The starting design is an 83-residue helical minibinder that rests three of its helices against a bacterial protein, E2 family protein E.

Target sequence: MAITSTPPSPRSIRGRAVTVTDVEELLPEADRDFLSAAGYDHTIERVGQQVHVVIRNFPLPRYKPQNADLLIIVPSGYPNAKLDMFWTFPDVFLPNGGIPVKADVHEQHGGRNWQRWSRHIADGKWRPGVDNLRSYMTTVKTELAKGR

Starting binder sequence: QEEEEEEEAEEDLRFWLMQDLGLDEDSLLGDPEALALLEELVQALLRVAEAGAEDDDDDDDWDSGREIGRAFQERLEARARRQ

A model of the two together, with the target as the first chain:
Amino acid sequence: MAITSTPPSPRSIRGRAVTVTDVEELLPEADRDFLSAAGYDHTIERVGQQVHVVIRNFPLPRYKPQNADLLIIVPSGYPNAKLDMFWTFPDVFLPNGGIPVKADVHEQHGGRNWQRWSRHIADGKWRPGVDNLRSYMTTVKTELAKGR
Amino acid sequence: QEEEEEEEAEEDLRFWLMQDLGLDEDSLLGDPEALALLEELVQALLRVAEAGAEDDDDDDDWDSGREIGRAFQERLEARARRQ
């Protein structure tokens, strides 16, 4: 029996979890609390000068498929800089098979080709220190409820 | 057909908003004020979504949903401070 012949894996770098300190540096506490309180299965990761928040298996009951991962890209100047647009993976289609309005562009992020929803908050309507991920997600949901 | 689409949008909004707020049917059963606030929010956002569906390129609807959501959050926080 070669029970002890297998050395422990020397490379557990891939298995390193994001520490609480790392997450606290990436996103304000209120946004982290919102994601947890809403019960979203999510990840928060620094990508260059931005932070990527992925909500996994976000429900899309009137779309095809009826769930998709939802990406919000947080710019380096947030919350002074606005959140804008949102992304889905895999591609999301209307019940009739059509492409949602302004969702025909794709972007590579983290090895996935995300469908970009090019919907924008008007310049000057973002209120730094007032608007946050919670208020932004309400707008994303309202856009999705349009069904187009 | 039109009535069915409105019901589906309302159900979607309610589901998502309850999830966001950490609410379930049991917590709403015992809290009629919270239920009333949720219903008000759902109806306000439904009107925004319905108006936007008729006007494909109007960015003002995007801003309206955000404003409504923020106002609701403030009311919820004020209510929590009273309890």

Binder helix 1 lies between the target's Phe58 to Arg62 loop and the helix bearing Lys141 and Ala145. Binder helix 3 follows that same target helix, while helix 4 reaches the loop around the target's Lys125 and Arg127. Every structure here, and every gain, loss or tie, is computed rather than measured. Each candidate is made from, and compared with, the best design so far, called the template.

What happens if the binder's Asp12 changes to Glu? This helix 1 aspartate forms a salt bridge with the target's Arg62.

Prediction: The candidate comes out behind, and the model cannot place it reliably. The charge is the same, so the extra length may be the difficulty.

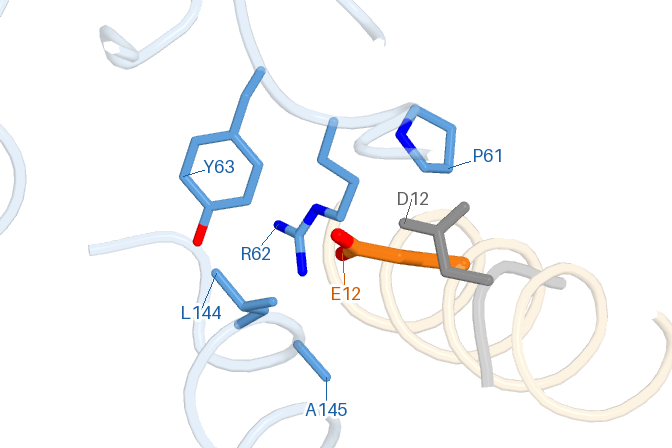
Asp12 to Glu near the target's Pro61 and Arg62, with the old side chain gray, the new one orange and target residues blue. The close-ups each come from a single predicted structure, whose polar contacts are dashed; the text goes by what most predictions agree on, which may be fewer bonds.

What about Ala9 to Tyr together with Asp12 to Glu? The binder's Ala9, also in helix 1, only grazes the target's Ala145, while Asp12 pairs with Arg62.

Prediction: Predicted affinity decreases, again without a dependable binding position. Glu12 loses on its own, so the tyrosine's share is unclear.

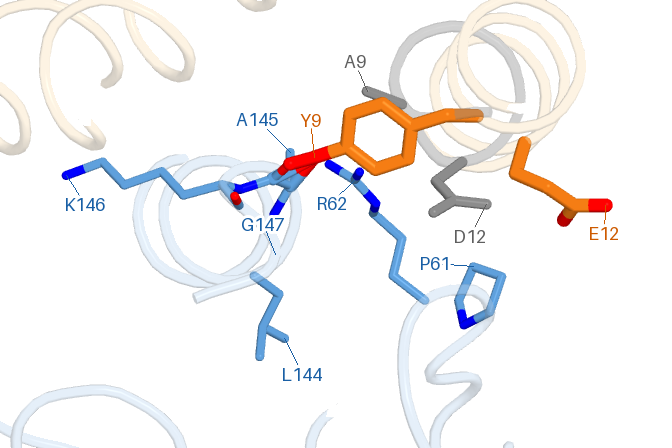
Ala9 to Tyr and Asp12 to Glu beside the target's Arg62 and Ala145.

How does Asp20 to Glu fare? Farther along helix 1, this aspartate touches the target's Phe34, hydrogen-bonds to Tyr40 and forms a salt bridge with Lys141.

Prediction: Predicted affinity increases greatly, and this becomes the template. Glu20 keeps the same partners, and the binder's Leu13 now meets the target's Lys141. An extra methylene probably lets the acid reach its partners with the helix seated more comfortably.

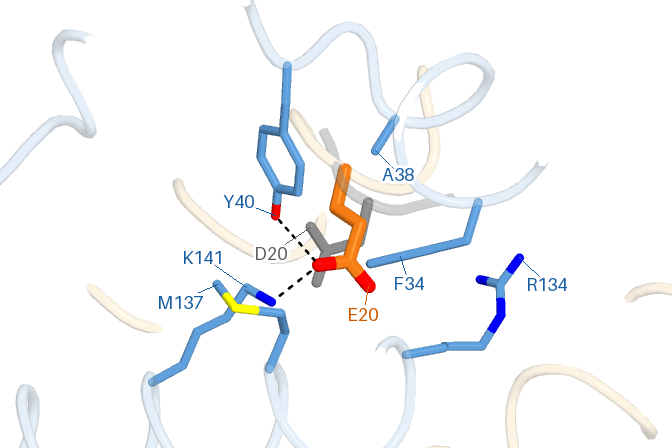
Asp20 to Glu among the target's Phe34, Tyr40 and Lys141.

Can the binder's Trp16 change to Leu? This helix 1 tryptophan nestles among the target's Phe58, Leu60, Pro61, Lys141, Leu144 and Ala145, and hydrogen-bonds to the backbone of Pro59.

Prediction: The candidate falls far behind, with no trustworthy placement. Leucine is hydrophobic, but it likely underfills the pocket, and its side chain cannot donate a hydrogen bond.

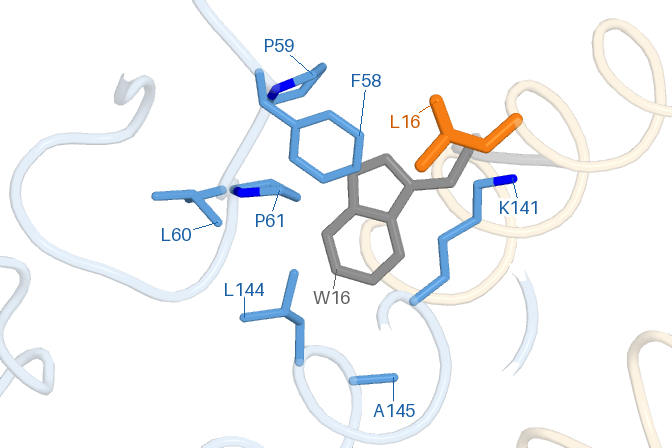
Trp16 to Leu among the target's Phe58, Pro59, Pro61 and Leu144.

What does Gly65 to Leu do? This glycine in binder helix 4 brushes the target's Thr138, Thr139 and Thr142.

Prediction: There is a large decrease in predicted affinity. Leu65 rests against Thr138, but the binder's Arg70 and Gln73 lose touch with the target's Val130 and Arg134. The added bulk seems to push helix 4 out of position.

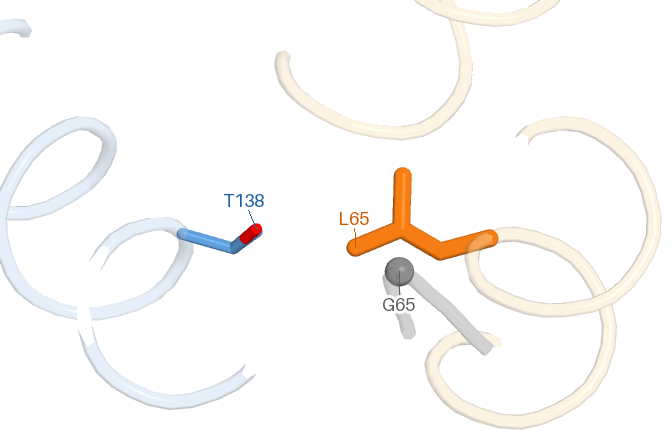
Gly65 to Leu by the target's Thr138, with the old binder overlaid on the new pose.

And Trp16 to Asp? The tryptophan being replaced spans the pocket from the target's Phe58 to Ala145 and bonds to Pro59's backbone.

Prediction: This candidate trails by a wide margin, and its position is uncertain. Like leucine, aspartate lacks the broad ring and its hydrogen-bond donor, and burying a charge here is probably an added cost.

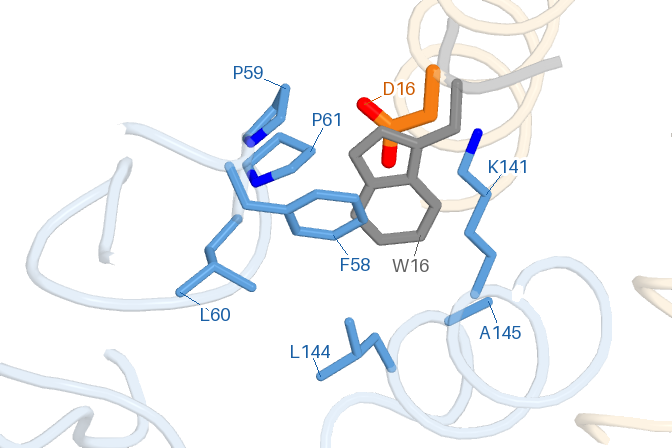
Trp16 to Asp near the target's Phe58, Pro59, Lys141 and Leu144.

What follows from Glu67 to Trp? This glutamate in binder helix 4 makes a salt bridge with the target's Arg127.

Prediction: Predicted affinity decreases sharply, and no reliable complex emerges. The binder's Arg66 and Arg70 both lie near Arg127, so the acid may be needed to offset a cluster of positive charges.

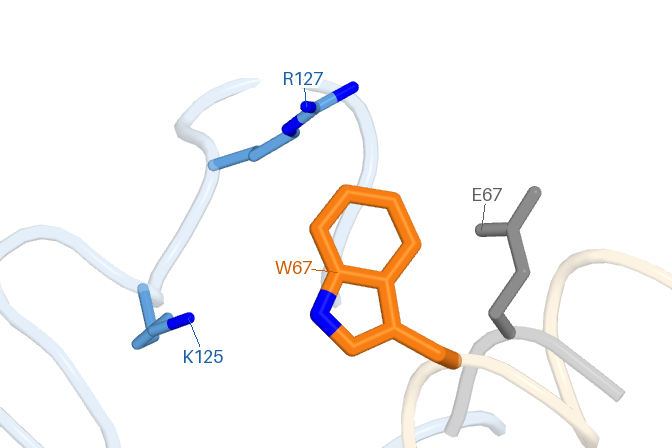
Glu67 to Trp beside the target's Lys125 and Arg127.

How do Leu13 to Glu and Arg66 to Tyr work together? The binder's Leu13 leans on the target's Lys141 and Ala145. Its Arg66 forms a salt bridge with Asp131, touches Ser135 and hydrogen-bonds to the backbone of Lys125.

Prediction: The pair comes out far behind, without a settled placement. One change puts charge into a hydrophobic contact and the other removes a salt bridge, and either could be responsible.

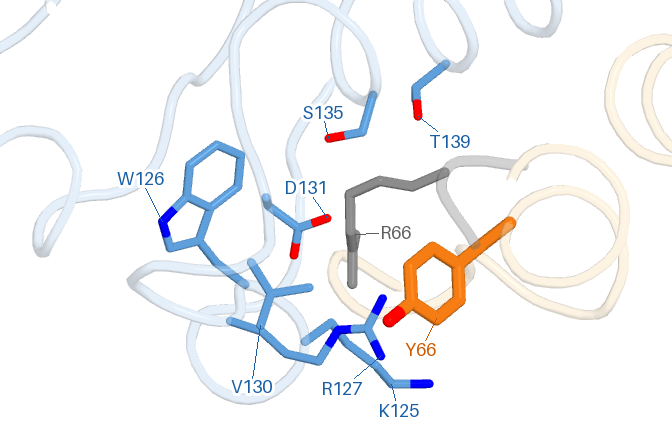
Arg66 to Tyr near the target's Lys125, Asp131 and Ser135, with the candidate overlaid on the earlier pose.

What if the binder's Trp62 changes to His? This helix 4 tryptophan lay against the target from Arg119 to Ile121 and around Tyr136 at the start, but in the current template it only skims Glu143.

Prediction: The candidate comes out ahead and takes over as the template. His62 makes no consistent target contact. The binder's Leu17 and Leu45 gain contacts with the target's Lys141 and Thr142, respectively, while Glu20 loses its hydrogen bond to Tyr40. Shedding an underused large ring may let the helices settle differently.

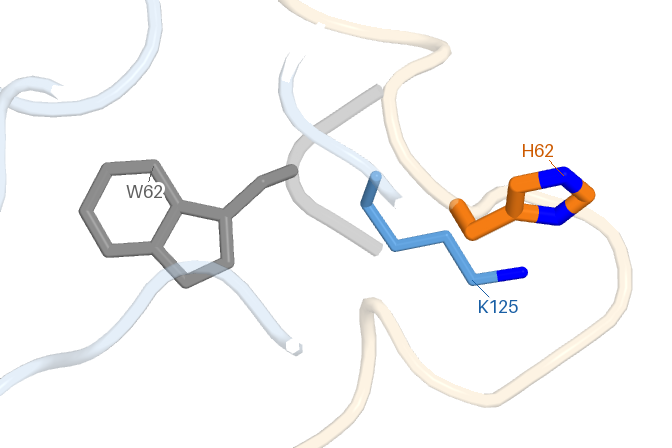
Trp62 to His near the target's Lys125, with the old binder overlaid on the new pose.

Where does Ala9 to Gln lead? The binder's alanine now sits against the target's Ala145.

Prediction: Predicted affinity goes down. Gln9 touches the same residue and finds no new partner. A small nonpolar side chain may suit this spot, though the contacts do not establish why.

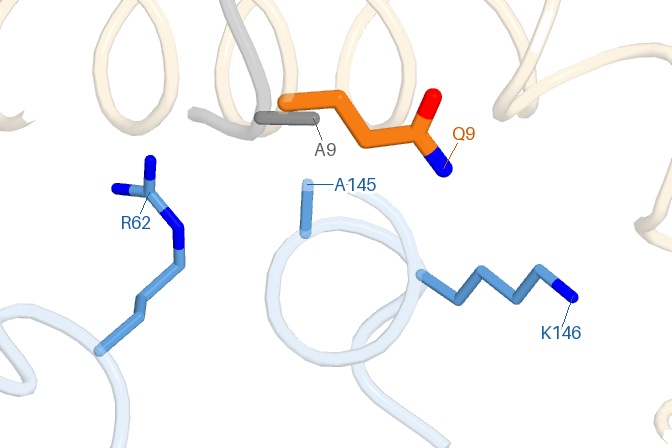
Ala9 to Gln near the target's Arg62, Ala145 and Lys146.

What is the effect of Asp12 to Tyr? The binder's aspartate lies against the target's Pro61 and keeps its salt bridge with Arg62.

Prediction: The candidate lands far behind and cannot be placed with confidence. Taken with the glutamate result, this suggests little room for a larger side chain.

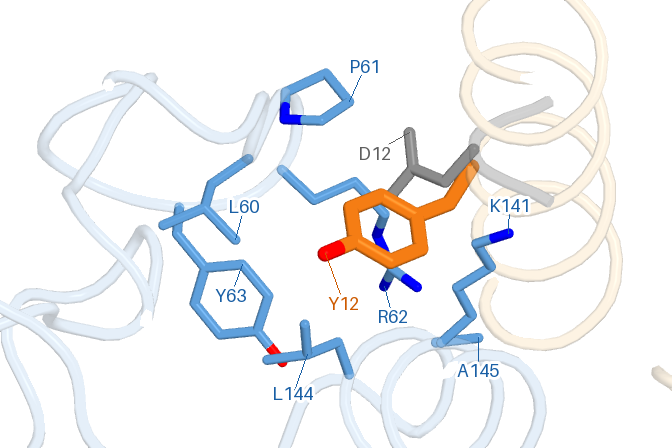
Asp12 to Tyr beside the target's Pro61 and Arg62.

What about Asp12 to Ala combined with Gly69 to Gln? The binder's Asp12 contacts the target's Pro61 and Arg62, while Gly69, in helix 4, just reaches Thr138.

Prediction: Predicted affinity increases, and both changes enter the template. Ala12 still touches Arg62, Gln69 lies against Thr138, and Glu20 regains its hydrogen bond to Tyr40. The binder gives up Trp16's contact with Leu60 and Gly52's backbone bond to Arg148. Neither change can be credited alone, but the salt bridge at position 12 appears dispensable here.

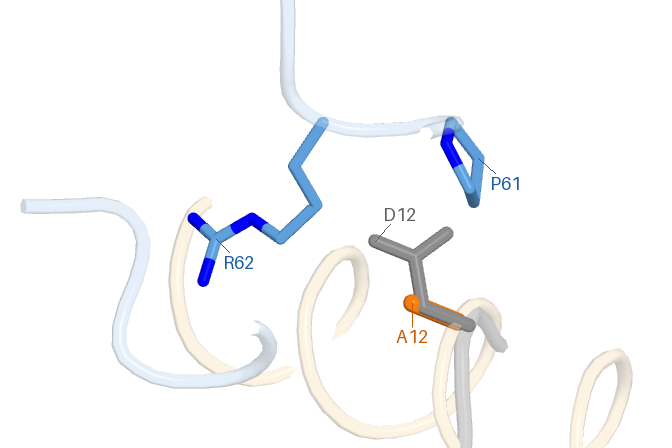
Asp12 to Ala beside the target's Pro61 and Arg62.

How does Gly65 to Leu play out on this template? The binder's glycine now makes only glancing contact with the target's Thr138.

Prediction: It again comes out far behind. Leu65 meets Thr138, and the binder gains a hydrogen bond from Gln69 to Thr138 and a salt bridge from Asp63 to Arg127. However, its Arg66 loses the target's Ile121 and Lys125 backbone, and Leu13 loses Thr142. Bulk here apparently disturbs contacts elsewhere in both settings.

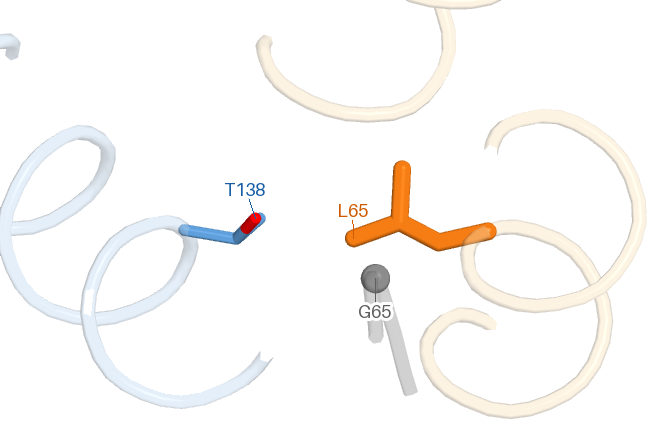
Gly65 to Leu next to the target's Thr138, with the old binder overlaid on the new pose.

What comes of Ala53 to Ile with Asp59 to Glu? The binder's Ala53, in helix 3, makes a backbone hydrogen bond to the target's Arg148, and Asp59, in a loop, touches His120.

Prediction: Predicted affinity is about level, so the template stands. Ile53 lies against the target's Lys146 and Arg148, while Glu59 has no lasting partner. The binder's Gln69 gains a hydrogen bond to Thr138, but Gln73 loses one to Arg134 and Gln19 leaves Pro59. These shifts may cancel.

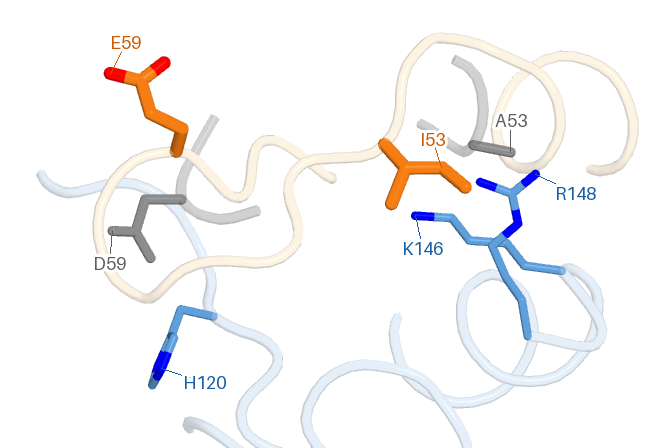
Ala53 to Ile and Asp59 to Glu with the target's His120, Lys146 and Arg148.

And if Ala53 changes to Pro? The binder's alanine contributes that backbone hydrogen bond to the target's Arg148.

Prediction: The result is roughly a tie, and the template keeps its alanine. Pro53 only brushes Arg148, suggesting that the bond contributes little.

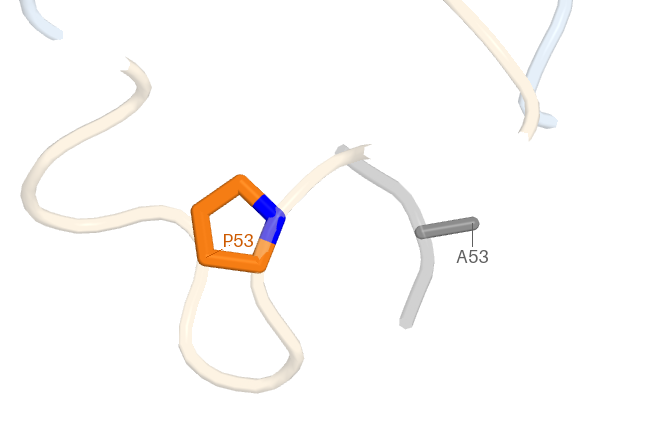
Ala53 to Pro, with the old binder overlaid on the new pose and no target residue close enough to draw.

What does Leu76 to Tyr bring? This leucine in binder helix 4 has no regular contact with the target.

Prediction: The candidate comes out ahead and becomes the template. Tyr76 also stays off the target, and the binder's Glu67 fits less closely against Arg127 while keeping its salt bridge. The contacts do not explain the gain.

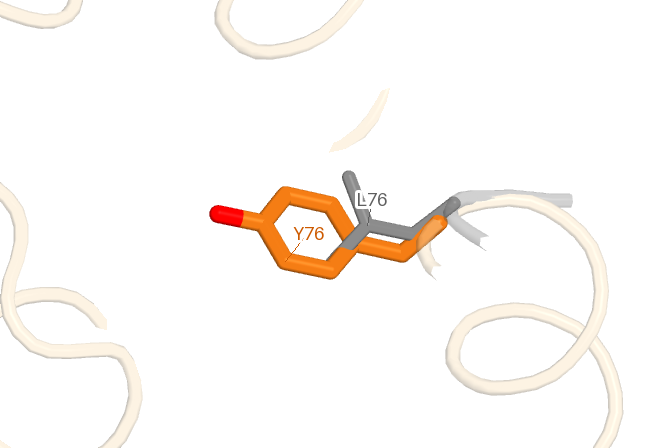
Leu76 to Tyr, with no target residue close enough to draw.

That candidate is the best overall, far ahead of the start in the prediction and with a confidently modelled interface. It carries Asp12 to Ala, Asp20 to Glu, Trp62 to His, Gly69 to Gln and Leu76 to Tyr.

Final binder sequence: QEEEEEEEAEEALRFWLMQELGLDEDSLLGDPEALALLEELVQALLRVAEAGAEDDDDDDDHDSGREIQRAFQERYEARARRQ

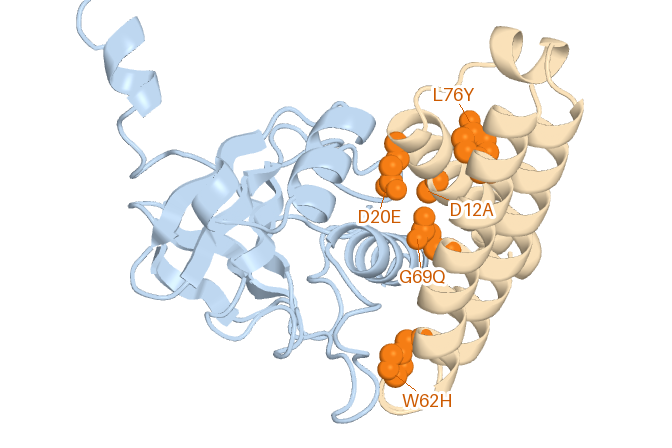
The final complex, with the target pale blue, the binder pale orange and side chains that differ from the start as orange spheres.

Against this target, the predictions favor a helix 1 anchored by Trp16, filling the pocket between the target's Phe58 and Leu144 and bonding to Pro59's backbone. They prefer Glu over Asp at binder position 20, facing Tyr40 and Lys141, and small residues at 9 and 12. The binder's Leu13 and Leu45 supply hydrophobic contact along the target helix, though neither is tested alone.

On binder helix 4, the predictions favor Gly65 and an acidic Glu67 opposite the target's Arg127. The best design also has Arg66 paired with Asp131 and Gln69 against Thr138, without separate evidence for either. His62 and Tyr76 appear to help indirectly, and position 53 is tolerant. The changes to avoid, by these predictions, are shrinking Trp16, enlarging positions 9, 12 or 65, and trading the acid at 67 for a bulky ring.